Biochemist: How does the starting minibinder sit on its target, a ubiquitin thioesterase from Trypanosoma?

Target: MSEHATTDLEGRYAQLATIQSEIDAAPLLSPTVEKLGDGCNLMTEFSDNPPMLVKVVSLWRNEETKYKGIRYARRDGNCFYRSVVFGMHESLLNNKERAGAHLERITDLSRQVVADYGNFAEDFCHPAVEMAKKIESGECSTVEQLYELSTNGEAEYALYFYRYAVSHHIRTHEDDFLPFVVGMGHETVSEFCSVEVDAVASEADNVQVVAFAQCFDVRVIVEYVDGREGDCTTRHTFQQKDSHDANEYTTIEVTLLYRPGHYDLLYK

Starting design: GYSDEELLRELRKNVERYRGFFEENGIIVEMDGDTLVLRRDGRTYRFDARADIRRVMKLLFLFTFKPDEFEEEIRR

Structural biologist: Every structure and binding outcome here is computed, not measured. The binder has 76 residues, so all higher numbers belong to the target. Its first two helices cover a nonpolar patch that includes Leu178, Pro179, Phe180 and Val182, bordered by acidic Glu174, Asp175 and Asp176. Its third helix reaches Arg228.

Biochemist: Could Asn25→Thr give the binder a tighter hold?

Structural biologist: No, the predicted hold is looser. Asn25, in the first helix, rests against target Thr237 and hydrogen-bonds to its backbone. Threonine touches His236 instead, and binder Glu24 loses its salt bridge to Arg219. The shorter polar reach probably costs the backbone bond.

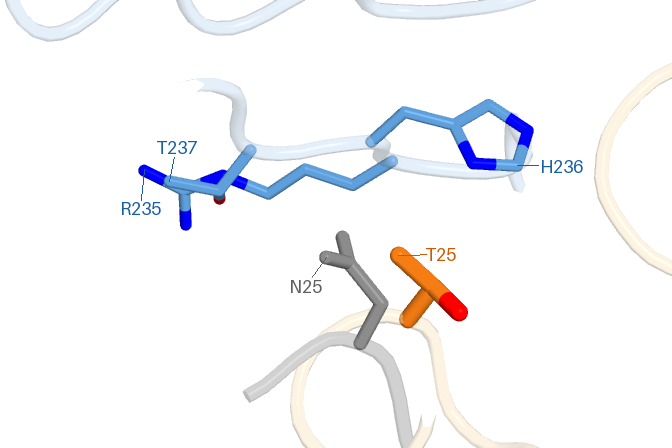
Asn25→Thr beside Arg235, His236 and Thr237, with the old side chain gray, the new one orange and target residues blue. These views use one predicted model apiece and draw its polar contacts as dashes; a bond that most other predictions lack is treated as absent in the text.

Biochemist: Judge the Phe61→Arg mutant: does binding drop?

Structural biologist: Yes, it is predicted to drop. Phe61, in the second helix, lies against target Phe180, Gly183 and Met184. Arginine cannot be placed reliably, but a charge plausibly suits this greasy surface poorly.

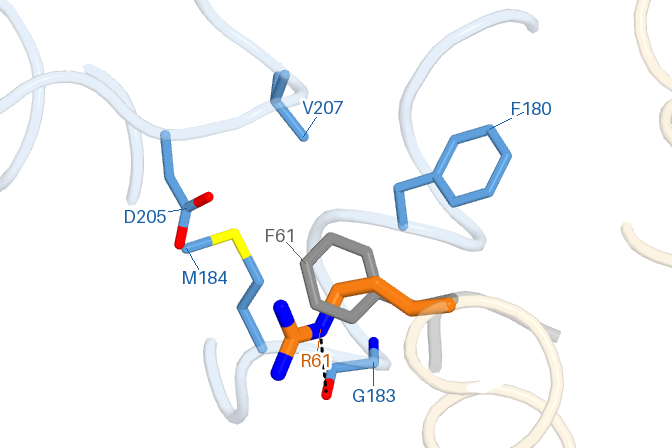
Phe61→Arg with target Phe180, Gly183 and Met184.

Biochemist: How's binding affected by Asp68→Glu?

Structural biologist: Hardly at all, in the prediction. This third-helix position loses its salt bridge to target Arg228, but still touches it and remains near the like-charged Asp226. The starting design stays the running best.

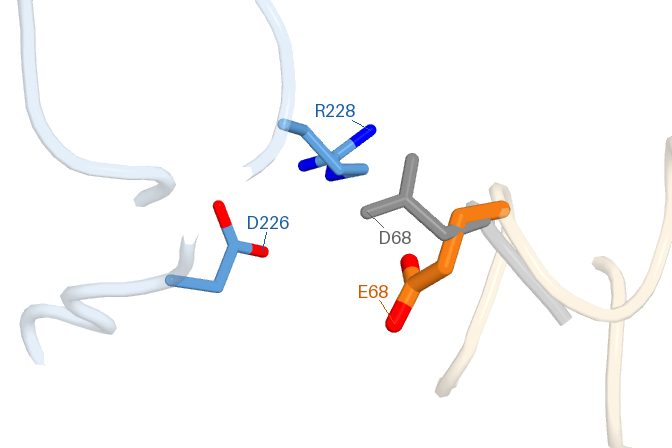
Asp68→Glu near target Asp226 and Arg228.

Biochemist: Could Tyr2→Val tighten the hold?

Structural biologist: No, the modelled hold loosens. From the binder's opening loop, tyrosine hydrogen-bonds to target Glu174 and leans on Leu178. Valine, probably too short, makes no lasting contact, and binder Lys58 also leaves Gly183.

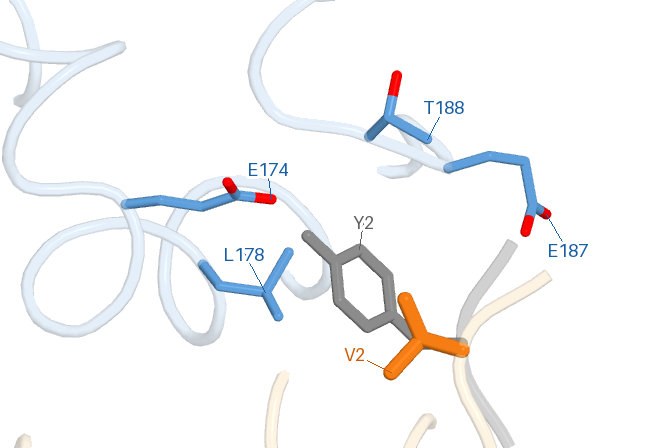
Tyr2→Val with target Glu174, Leu178, Glu187 and Thr188.

Biochemist: Does binding drop with Asn14→His?

Structural biologist: No, predicted binding climbs, and this becomes the running best. Histidine, in the first helix, keeps asparagine's hydrogen bond to the target's Asp176 backbone and its contact with Pro179, while also reaching Phe180. The ring seems to add packing without sacrificing the polar anchor.

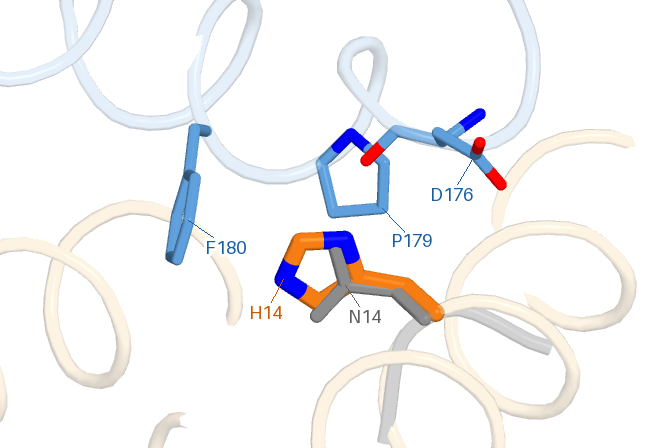
Asn14→His beside target Asp176, Pro179 and Phe180.

Biochemist: How does Met57→Asn affect binding?

Structural biologist: Negatively, by the prediction. Either side chain reaches from the second helix to target Pro179 and Val182, and binder Tyr18 even gains a contact with Lys241. The likely cost is chemical: a polar amide sheds water to face groups that offer little hydrogen bonding in return.

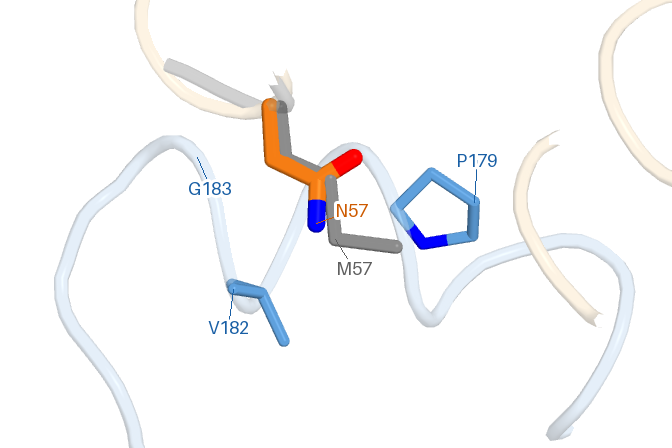
Met57→Asn with target Pro179, Val182 and Gly183.

Biochemist: Could His14→Val + Met57→Phe give a tighter hold?

Structural biologist: No, a far looser one is expected. Neither new side chain has a dependable position, where the old pair covered target Asp176, Pro179, Phe180 and Val182. Valine cannot make histidine's hydrogen bond and phenylalanine may be too bulky, but their effects cannot be separated.

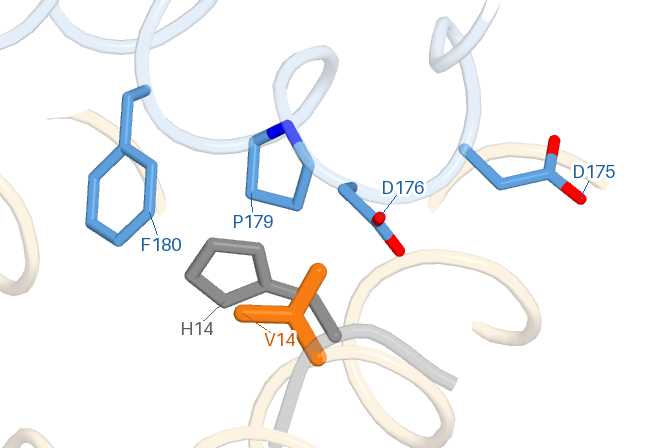
His14→Val near target Asp175, Asp176, Pro179 and Phe180.

Biochemist: Judge Glu10→Ala: does binding fall?

Structural biologist: No, computed binding climbs sharply, so Ala10 joins His14 in the running best. Glutamate, in the first helix, touches target Leu178 but puts a negative charge near Asp175. Alanine contacts both Leu178 and Pro179, and binder Thr64 now meets Phe180. A small, uncharged residue probably eases repulsion and lets the helices settle closer.

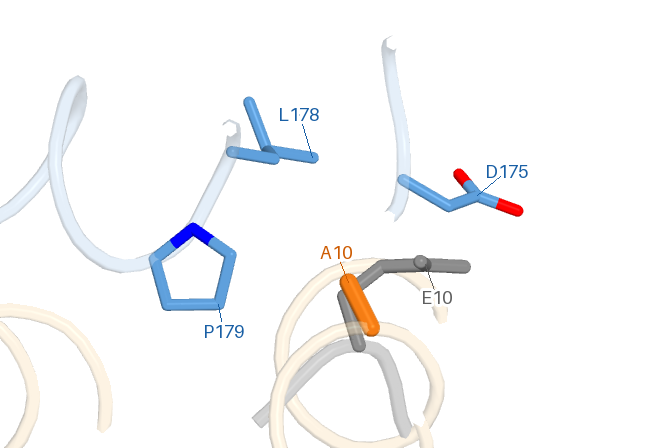
Glu10→Ala beside target Asp175, Leu178 and Pro179.

Biochemist: What does Met57→Leu do to binding?

Structural biologist: Very little, as modelled, so methionine stays. Leucine preserves the contacts with target Pro179 and Val182, while binder Leu7 gains Val182 and Leu60 loses Phe180. Taken with the asparagine result, this suggests that a medium-sized nonpolar side chain is what matters.

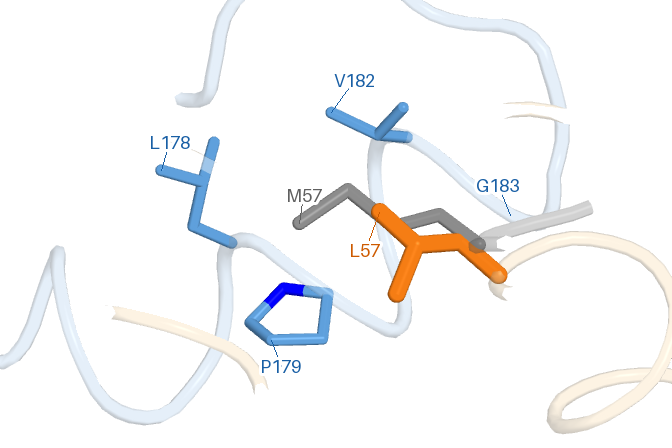
Met57→Leu with target Leu178, Pro179, Val182 and Gly183.

Biochemist: Could Lys13→Phe strengthen the hold?

Structural biologist: No, the predicted hold stays similar, and lysine is kept. Its salt bridge from the first helix to target Asp175 gives way to a glancing touch. That bridge may contribute little, as is common for charge pairs exposed to water.

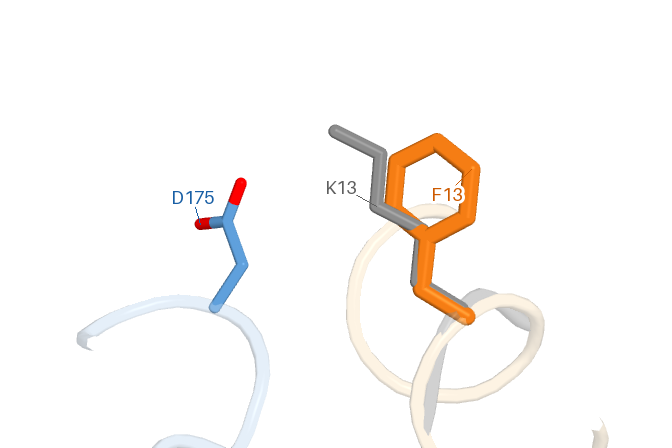
Lys13→Phe near target Asp175.

Biochemist: Take Ala10→Arg + Thr64→Ala: does binding drop?

Structural biologist: Yes, predicted binding drops steeply. Arg10 forms a salt bridge with target Asp175 and keeps Leu178, but loses Pro179. In the second helix, Ala64 gives up Phe180 and only grazes His236. Lost packing may outweigh the new charge pair, though neither substitution can be blamed alone.

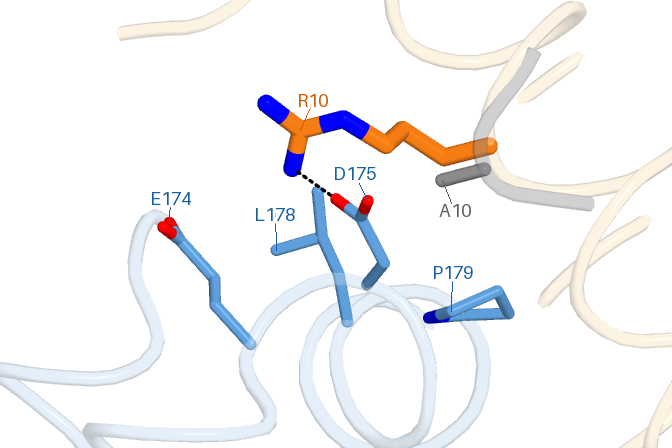
Ala10→Arg with target Glu174, Asp175, Leu178 and Pro179.

Biochemist: How's binding affected by Tyr18→Met + Glu24→Ile?

Structural biologist: Positively, in the prediction, and both first-helix substitutions enter the running best. Met18 still touches target Asp176, without tyrosine's Val210 contact or hydrogen bond to Gln214. Ile24 keeps Thr237 and trades the Arg219 salt bridge for contact with Gln239, while binder Leu60 leaves Phe180. These contacts do not readily explain the gain, and either substitution could be responsible.

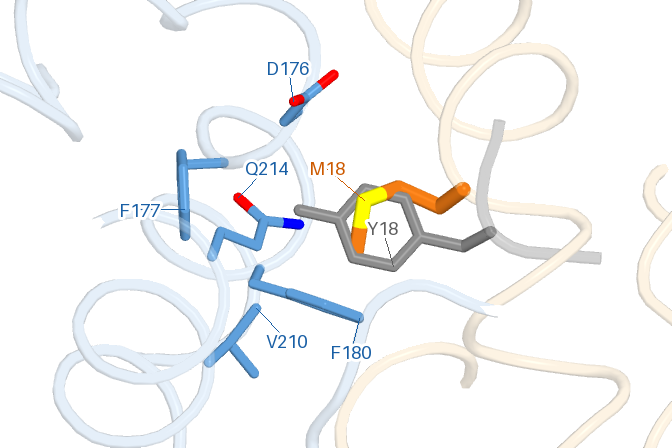
Tyr18→Met among target Asp176, Phe177, Phe180, Val210 and Gln214.

Biochemist: Could Phe65→Thr give a firmer hold?

Structural biologist: No, the computed hold is far looser. Phe65, in the second helix, nestles among target Phe180, Asn206, Val210 and Phe238, and its backbone hydrogen-bonds to His236. Threonine retains only Asn206, probably leaving that hydrophobic hollow unfilled. Binder Lys66 gains a salt bridge to Asp205, but Leu11 loses Pro179.

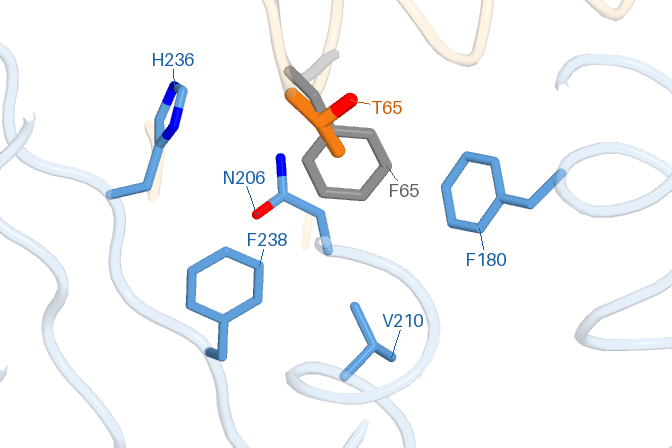
Phe65→Thr among target Phe180, Asn206, Val210, His236 and Phe238.

Biochemist: Judge Thr64→Ile: does binding drop?

Structural biologist: Yes, modelled binding drops. Isoleucine keeps target Phe180 and adds a backbone hydrogen bond to His236, which binder Asn25 now touches too. However, Met18 loses Asp176, Phe22 loses Phe180 and Phe65 loses Val210. The extra bulk may nudge other binder residues out of place.

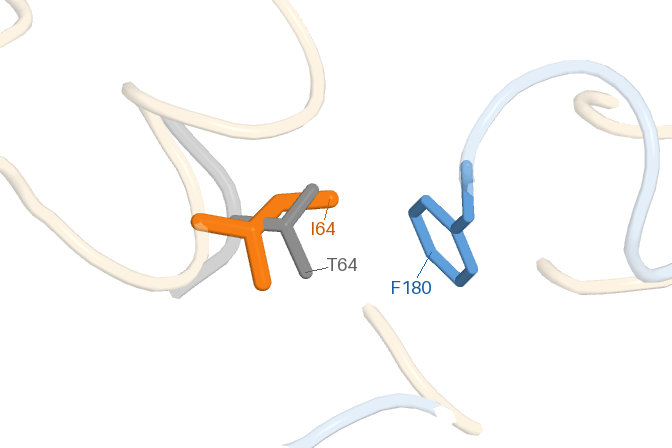
Thr64→Ile beside target Phe180.

Biochemist: Which design is best overall?

Structural biologist: The one carrying Glu10→Ala + Asn14→His + Tyr18→Met + Glu24→Ile. It is predicted to bind far better than the start, with a confidently modelled interface.

Final design: GYSDEELLRALRKHVERMRGFFEINGIIVEMDGDTLVLRRDGRTYRFDARADIRRVMKLLFLFTFKPDEFEEEIRR

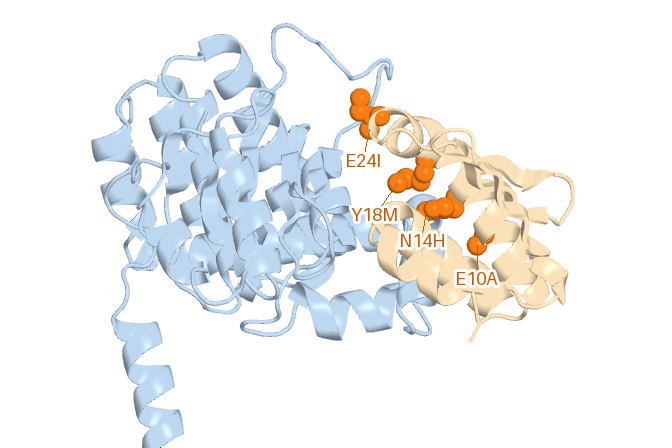
The final complex, with the target pale blue, the binder pale orange and side chains that differ from the start as orange spheres.

Biochemist: So what does this target want from a binder?

Structural biologist: The predictions favor a close nonpolar fit around target Pro179 and Phe180. On the binder, that means phenylalanine at 61 and 65, methionine or leucine at 57, a small uncharged residue at 10 and modestly sized threonine at 64. Around that core, they favor side chains that both pack and hydrogen-bond: Tyr2, His14 and Asn25. Met18 and Ile24 are favored as a pair, while the salt bridges from 13 and 68 appear dispensable.

They disfavor an acid at 10 beside target Asp175, polar or charged replacements at 57, 61 and 65, and extra bulk at 64. They also caution against giving up snug packing to gain a salt bridge.